A nanobody against a Cyclobacteriaceae lipocalin-like protein

The target was a lipocalin-like domain-containing protein from Cyclobacteriaceae, and the sequence used may be just one domain of it.

Target sequence: MNRLPLFILILGLFSCNLDGNETSPSTNISVAELTEDLVQNSGLRVVQFIEDGVDETSDYTGFIFNFSTDGRVTATRNDQVVSGTYRVFRDDGETELAMIFPANSVLNEFTDDWYFRGKTNNRITFEDDDPDDDLDRIVFEY

Starting nanobody (VHH): DVQLQASGGGSVQAGGSLRLSCVASQNIDNFIRLGWYRQVPGSQRERVALILLDSISYAGSVEGRFTISRDNAKNSIYLQMNNLKPEDSAVYYCRARSRKSYWGQGTQVTVSS

Predicted complex (target, then binder):
Amino acid sequence: MNRLPLFILILGLFSCNLDGNETSPSTNISVAELTEDLVQNSGLRVVQFIEDGVDETSDYTGFIFNFSTDGRVTATRNDQVVSGTYRVFRDDGETELAMIFPANSVLNEFTDDWYFRGKTNNRITFEDDDPDDDLDRIVFEY
Amino acid sequence: DVQLQASGGGSVQAGGSLRLSCVASQNIDNFIRLGWYRQVPGSQRERVALILLDSISYAGSVEGRFTISRDNAKNSIYLQMNNLKPEDSAVYYCRARSRKSYWGQGTQVTVSS
């Protein structure tokens, strides 16, 4: 009876938001594993960016993100290079990616604590758990 | 905290014009994103116009009809809306972002056929 829990809950939303869905082998990732995924996948691109429930993905098309073992992250698009820092850590049962970019840069909205929500073979999903309740999401693809 | 006060909404017939204003409680020179967004009940808020650093962009549905501008001396952001259509009816919100997003409370625009 493999599919019973799936039921039906066709909600799509539920269980599928935080609980494992078919696209994520685990919703609980270690710091080491997430860091390795970020650092070893040179050339991550943004395929979804939502801020306060508004899709802003088009503002970031063409950026390639590179994470380094020394805690640096760079985003490069043609003639633009934006440099920031990152940390991966666990807090309260969640694994988080904190990124900091210059306040006066196009990547201003990426500066936040981003909660890991799942990964597939070539995508990693993060969400910001802001008390304002509007969705904030990054999906990286590599 | 920054407060944004949006105004200039109202009722107008199709083909008409309105100019929205948004006054910030602080200097707007340092904001990276200044924008106008709109929402109809039951729908997601959508971006209408954006100033992002030195770039200006528009939703395809309003390009050529709407113009976003800023006046730093007045701490103000504007949206000039020309050739209005019934589908432009919505609550319009201004936004300014530095490290945080700040949103105005909205101003209603209603366009009659």

The site comprised an acidic stretch from target Ile50 to Tyr60, mostly loop with a short helix, and a second loop and helix from Ala103 to Glu109. Numbering runs sequentially along each chain and follows no antibody scheme. All structures and binding outcomes here were computed, and none was measured. Each step started from the best design so far and was compared with it.

Step 1. Arg33Gly in the binder's CDR1 was paired with Arg99Gly in CDR3. Arg33 had formed salt bridges with target Glu56, Asp59 and Glu109 and a hydrogen bond to Tyr60, while Arg99 had rested on target Ala103 and hydrogen-bonded to Thr111. The predicted effect was strongly negative. No reliable binding pose emerged, plausibly because glycine left the acidic cluster without its partner, though either replacement could have contributed.

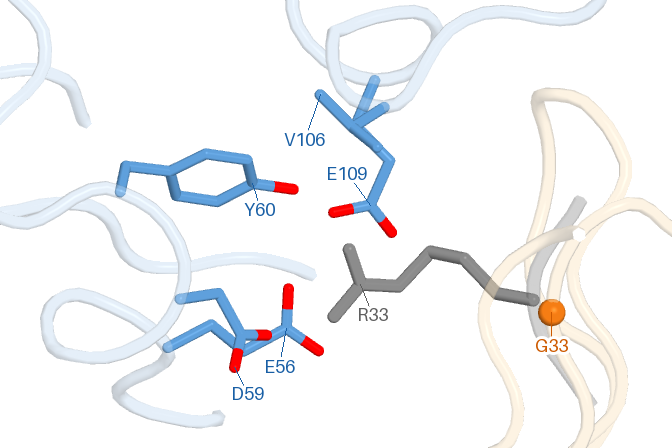
Arg33Gly near target Glu56, Asp59, Tyr60 and Glu109, with the old side chain in gray, the new one in orange and target residues in blue. Only one of the repeated predictions is pictured each time, with dashes for its possible hydrogen bonds; only those that persist from model to model count as bonds in the text.

Step 2. Arg33Trp alone put a large aromatic ring in place of the binder arginine that bridged target Glu56, Asp59 and Glu109. Predicted affinity was far lower, and the model could not place the nanobody with confidence. Bulk apparently could not substitute for a positive group that donates hydrogen bonds to clustered carboxylates.

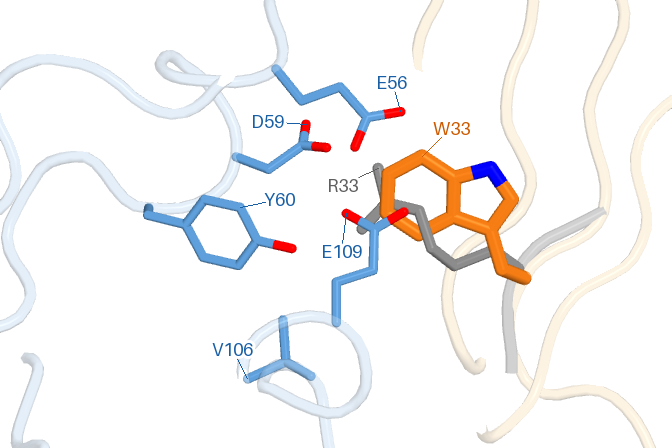
Arg33Trp, laid onto the earlier design's pose, with target Glu56, Asp59, Tyr60 and Glu109.

Step 3. Arg97Lys and Ser98Asn changed neighbors in the binder's CDR3. Arg97 had paired with target Glu51 and lain against Glu109, and the backbone of Ser98 had hydrogen-bonded to target Asn108. The variant came out behind in the prediction. Lys97 formed salt bridges with both glutamates, but Asn98 only grazed the target, and binder Trp103 lost its hold on target Asp52. Those losses may have outweighed the charge pairing.

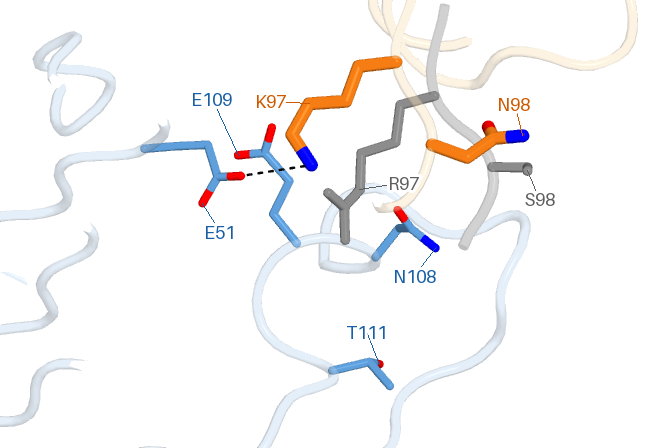
Arg97Lys and Ser98Asn with target Glu51, Asn108, Glu109 and Thr111.

Step 4. Ile32Gln in CDR1 came with Arg99Tyr in CDR3. Binder Ile32 had packed against target Ala103, Asn104 and Asn108, and Arg99 against Ala103 and Thr111. Predicted affinity fell. The pose was too uncertain to show new contacts or to implicate one replacement over the other.

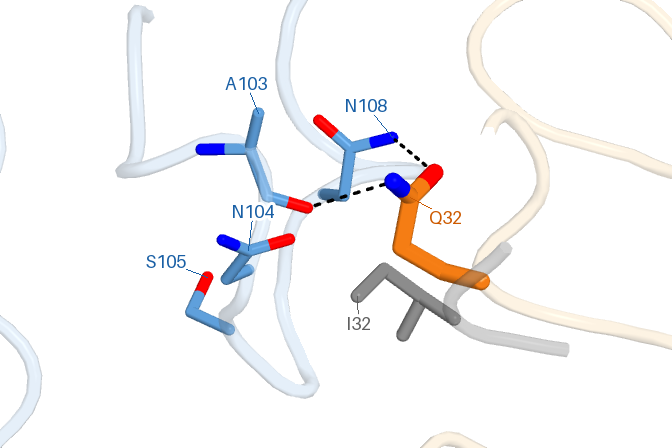
Ile32Gln beside target Ala103, Asn104, Ser105 and Asn108.

Step 5. Leu53Arg added a charge in CDR2, where the binder's leucine had rested on target Ser105 and Val106. The predicted effect was negative. Arg53 hydrogen-bonded to the backbone of target Asn104 but gave up the leucine's packing, and binder Arg33 lost its salt bridge to target Glu56. This uncharged loop probably offered little to an extra positive charge.

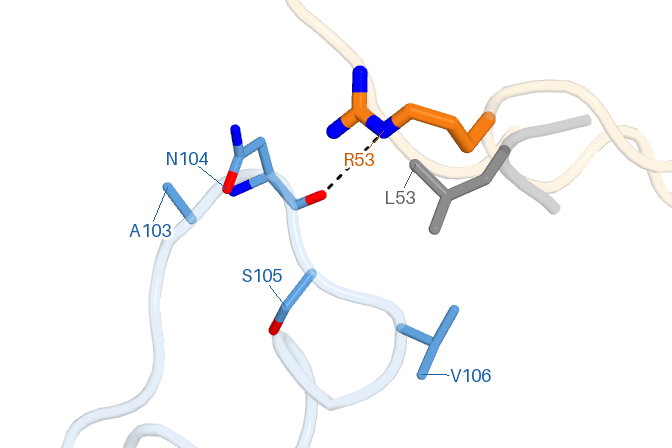
Leu53Arg along the target loop from Ala103 to Val106.

Step 6. Arg97Gln removed the CDR3 charge that paired with target Glu51 next to Glu109. In the prediction, this design finished behind. Gln97 still lay against target Glu109 and hydrogen-bonded to Asn108, but the Glu51 salt bridge was gone, as was the one between binder Arg33 and target Glu56. A neutral amide seemed a poorer match for this acidic surface.

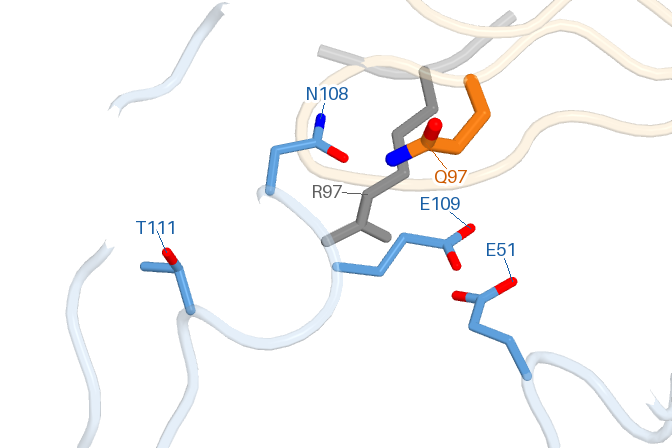
Arg97Gln with target Glu51, Asn108, Glu109 and Thr111.

Step 7. Arg33His was combined with Leu52Ser in CDR2. Binder Arg33 had bridged target Glu56, Asp59 and Glu109, and Leu52 had packed against Asp59 and Val106. Predicted affinity dropped sharply, and no dependable pose remained. Histidine is shorter than arginine and mostly neutral, and serine offers little nonpolar surface, so both may have played a part.

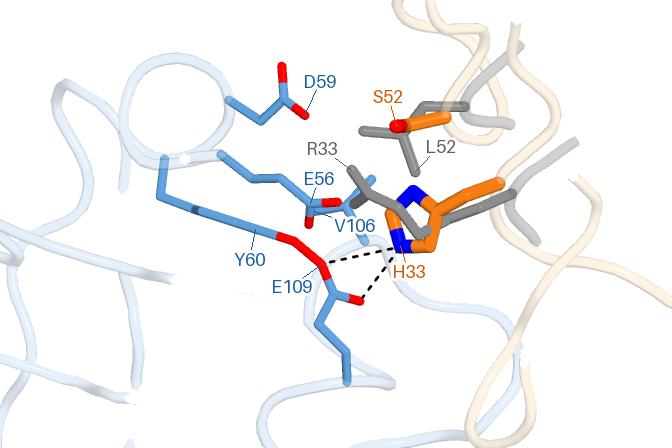
Arg33His and Leu52Ser near target Glu56, Asp59, Tyr60, Val106 and Glu109.

Step 8. Ile32Val shortened by one carbon the CDR1 side chain that touched target Ala103, Asn104 and Asn108. The predicted effect was positive, and this became the best design so far. Val32 packed only against target Asn108, and binder Arg95 lost a salt bridge to target Glu51. The smaller residue may have fitted more easily, but the contacts did not explain the gain.

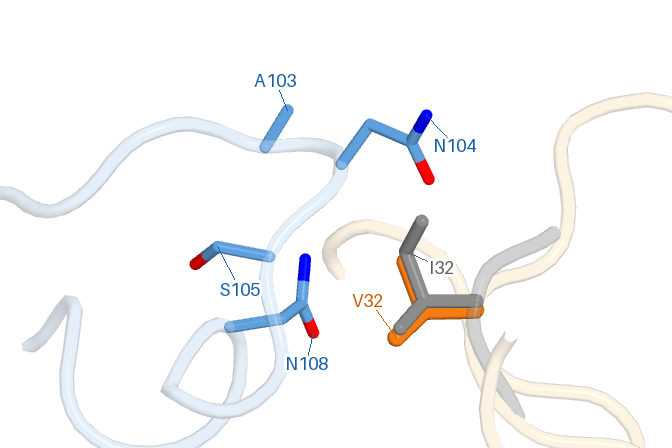
Ile32Val beside target Ala103, Asn104, Ser105 and Asn108.

Step 9. Leu50Tyr in CDR2 was paired with Arg99Leu in CDR3. Binder Leu50 had scarcely reached target Asp59, while Arg99 had contacted Ala103 and Thr111. The pair came out far ahead in the prediction, and both replacements were carried forward alongside Val32. Tyr50 packed against target Asp59 and hydrogen-bonded to it, whereas Leu99 only brushed Ala103. Binder framework Arg47 also gained packing on target Val54 and Glu56 and a hydrogen bond to the Asp55 backbone. The new bonds offered a likely explanation, although the step did not separate the two replacements.

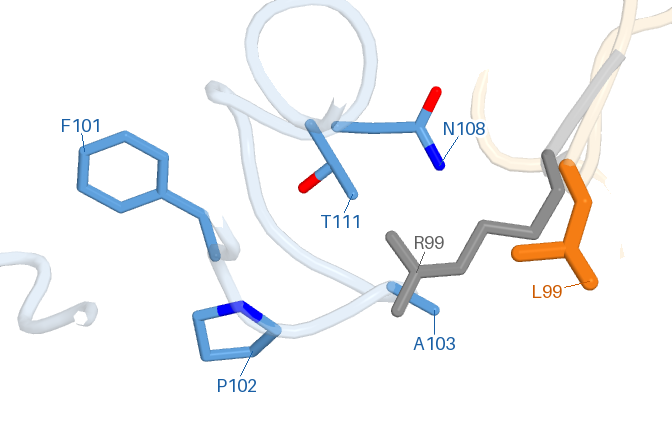
Arg99Leu with target Phe101, Pro102, Ala103, Asn108 and Thr111.

Step 10. Tyr50Lys and Leu52Lys placed two positive charges in the binder's CDR2. Tyr50 had hydrogen-bonded to target Asp59, and Leu52 had packed against Asp59 and Val106. Predicted affinity was much lower, with no trustworthy pose. Despite the nearby aspartate, the lysines may have sacrificed useful packing and crowded positive charge near binder Arg33 and Arg47.

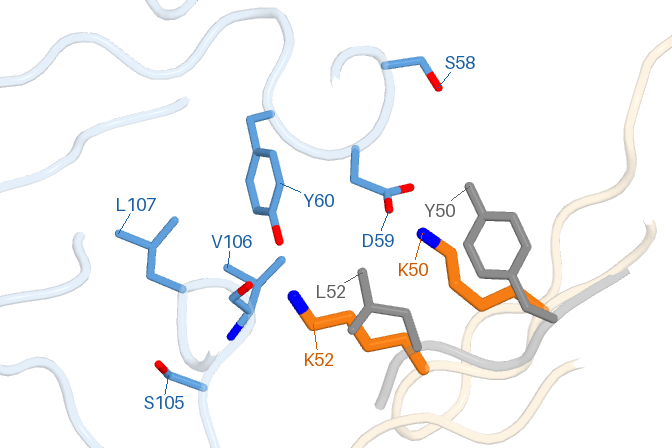
Tyr50Lys and Leu52Lys, laid onto the earlier design's pose, near target Ser58, Asp59, Tyr60 and Val106.

Step 11. Tyr50Asn put a short polar residue where the binder's ring and hydroxyl had engaged target Asp59. The predicted effect was negative. Asn50 hardly reached Asp59, and binder Arg47 lost its contacts with target Val54, Asp55 and Glu56. This suggested that tyrosine supplied reach as well as a hydrogen bond donor, and perhaps helped position Arg47.

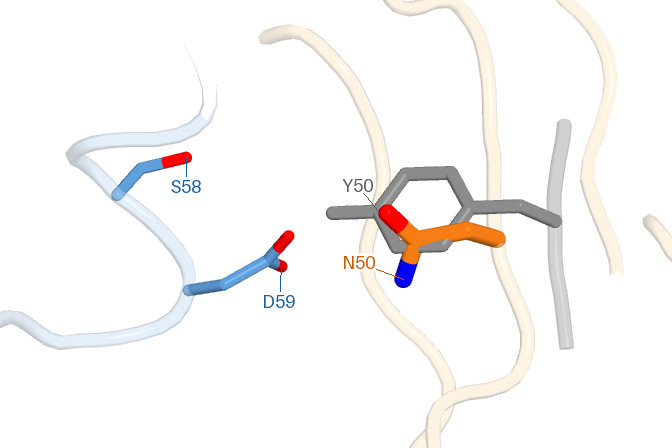
Tyr50Asn with target Ser58 and Asp59.

Step 12. Arg97Asn replaced the CDR3 arginine, which by then paired with target Glu51, hydrogen-bonded to Asn108 and lay against Glu109. The design fell far behind in the prediction. Asn97 hydrogen-bonded to target Asn108 and Glu109 but did not reach Glu51, and binder Arg47 slipped from target Val54 and Asp55. As with glutamine, neutral hydrogen bonds apparently did not make up for the salt bridge.

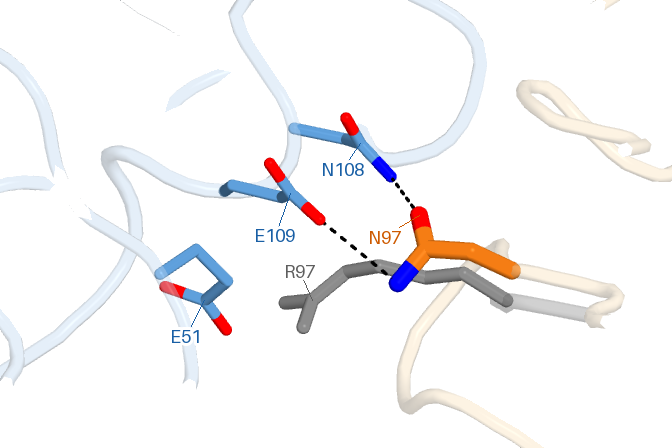
Arg97Asn with target Glu51, Asn108 and Glu109.

Step 13. Arg33Leu came with Leu53Phe. Binder Arg33 had sat among target Glu56, Asp59 and Glu109, and Leu53 had lain along Asn104, Ser105 and Val106. The predicted effect was large and negative, and the pose was unresolved. A nonpolar residue among carboxylates was the likelier cause, given step 2, so little could be concluded about Phe53.

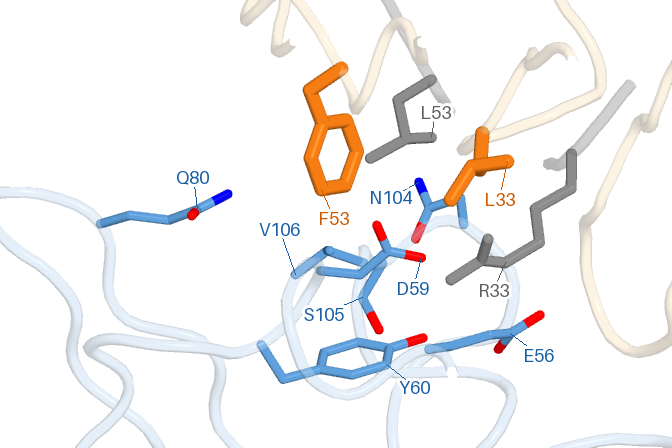
Arg33Leu and Leu53Phe with target Glu56, Asp59, Tyr60, Asn104, Ser105 and Val106.

Step 14. Arg95Gly removed a CDR3 side chain that had formed salt bridges with target Glu56 and Glu109. Predicted affinity was lower. Gly95 made no stable contact with the target. Binder Ser101 gained a hydrogen bond to target Glu51 and binder Trp103 settled against target Val54, but these evidently did not offset the missing charge.

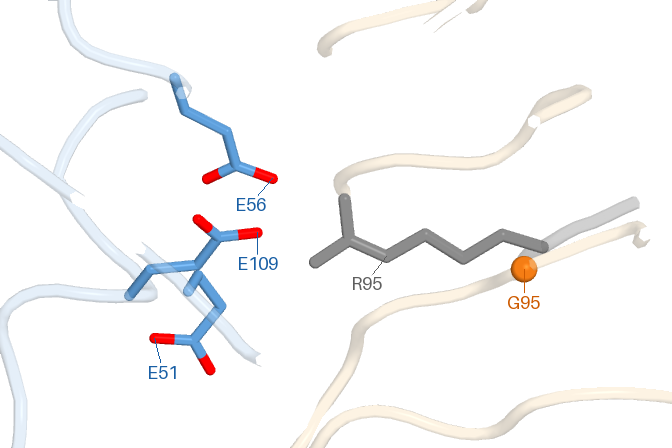
Arg95Gly with target Glu51, Glu56 and Glu109.

Step 15. Tyr50Ile was combined with Arg97Lys. Binder Tyr50 had hydrogen-bonded to target Asp59, and Arg97 had engaged Glu51, Asn108 and Glu109. The prediction put this variant behind. Ile50 made only slight contact with Asp59, and binder Arg47 again let go of target Val54, Asp55 and Glu56. Lys97 kept the Asn108 and Glu109 contacts, while target Glu51 paired with binder Arg95 instead. The resemblance to step 11 pointed toward position 50 without clearing the lysine.

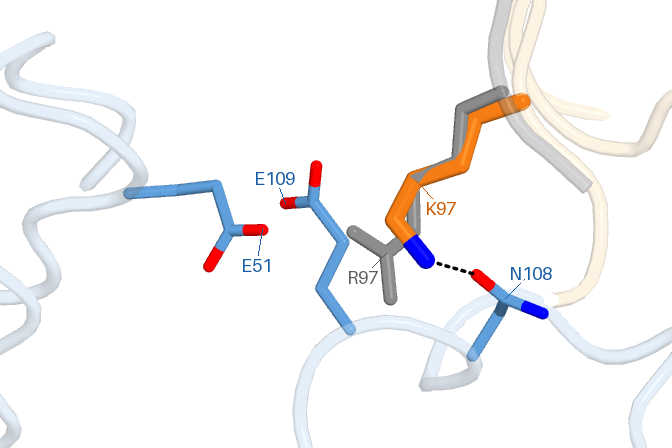
Arg97Lys with target Glu51, Asn108 and Glu109.

Step 16. Arg33Phe and Arg97Ser replaced the binder arginines that together paired with target Glu51, Glu56, Asp59 and Glu109. Predicted affinity was far lower, and no convincing pose was found. This agreed with the earlier single replacements at both positions and probably reflected the loss of charge pairing.

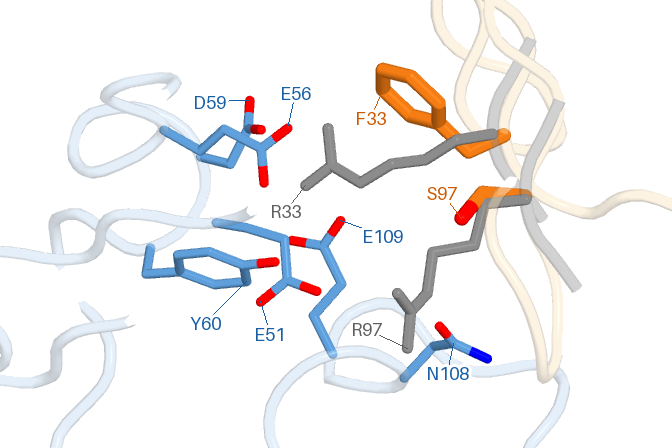
Arg33Phe and Arg97Ser, laid onto the earlier design's pose, with target Glu51, Glu56, Asp59 and Glu109.

Step 17. Arg95Ile put a branched nonpolar residue where the binder's arginine had bridged target Glu56 and Glu109. The predicted effect was negative. Ile95 found no lasting partner, binder Arg97 lost its bonds to target Glu51 and Asn108, and binder Trp103 lost its hydrogen bond to target Asp52. Like glycine, isoleucine presumably failed to satisfy the glutamates.

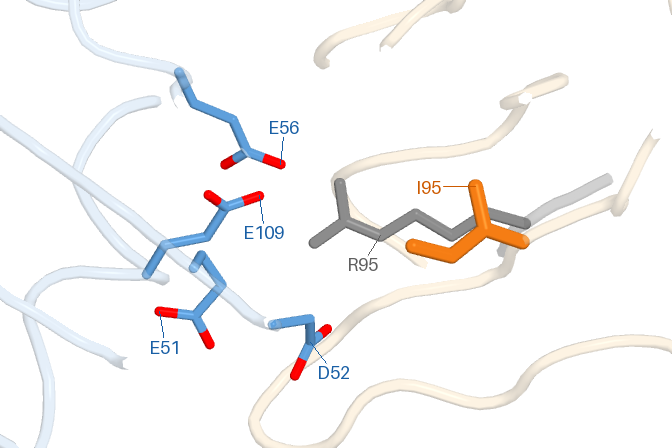
Arg95Ile with target Glu51, Asp52, Glu56 and Glu109.

Step 18. Val32Ile restored the original CDR1 residue and came with Arg95Tyr. Binder Val32 had touched target Asn108, and Arg95 had paired with Glu56 and Glu109. The variant came out well behind in the prediction. Ile32 packed against target Asn104 and Asn108, while Tyr95 only skimmed Glu51, Asp52 and Glu109. Both replacements probably cost something, since one undid step 8 and the other removed salt bridges.

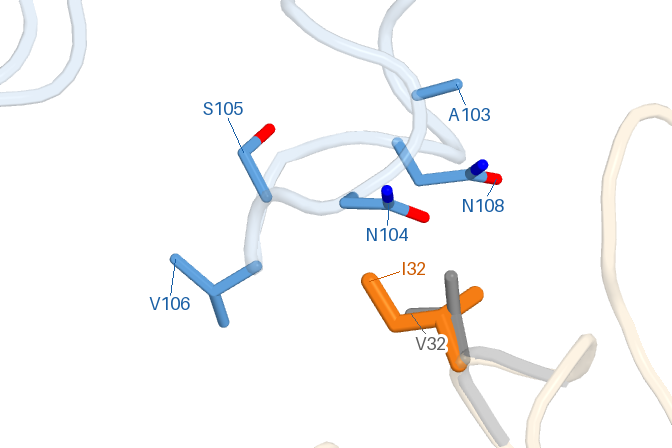
Val32Ile beside target Ala103, Asn104, Ser105, Val106 and Asn108.

The best design overall was that of step 9, carrying Ile32Val, Leu50Tyr and Arg99Leu. Its interface was modelled with confidence, and its predicted affinity was far higher than that of the starting nanobody.

Final sequence: DVQLQASGGGSVQAGGSLRLSCVASQNIDNFVRLGWYRQVPGSQRERVAYILLDSISYAGSVEGRFTISRDNAKNSIYLQMNNLKPEDSAVYYCRARSLKSYWGQGTQVTVSS

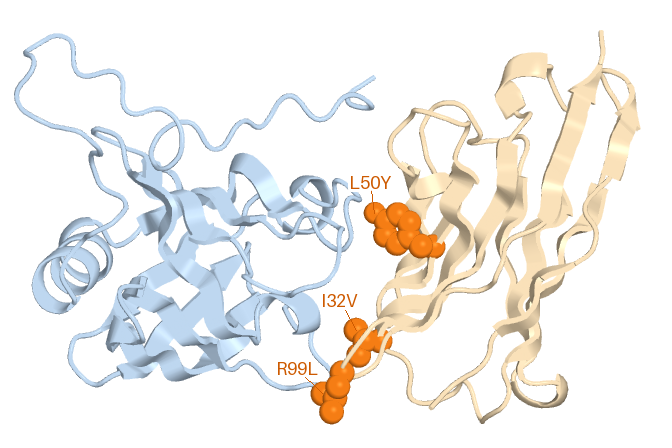
The whole final complex, with the target in pale blue, the binder in pale orange and the side chains that differ from the start as orange spheres.

For this target, the predictions favored arginines facing the acidic residues: binder Arg33 against target Glu56, Asp59 and Glu109, Arg95 against Glu56 and Glu109, and Arg97 against Glu51. Every variant that replaced one of them fell behind, and none without Arg33 had a reliable pose. Lysine at 97 was tried only alongside other replacements. At binder position 50, tyrosine was favored, probably because it could both pack against target Asp59 and donate a hydrogen bond. Framework Arg47 engaged the target from Val54 to Asp59, and binder Tyr37 and Arg45 covered Val54, though none of these was varied.

Along the target's uncharged stretch from Asn104 to Asn108, the predictions favored modest nonpolar side chains, namely valine at binder position 32 and leucine at 53, with Leu52 also retained. Arginine was not required at 99, where the best design had leucine. The choices to avoid, by these predictions, were neutral residues at 33, 95 or 97, shorter side chains at 50, and added positive charge in CDR2. Charge appeared useful where it met a carboxylate without displacing good packing.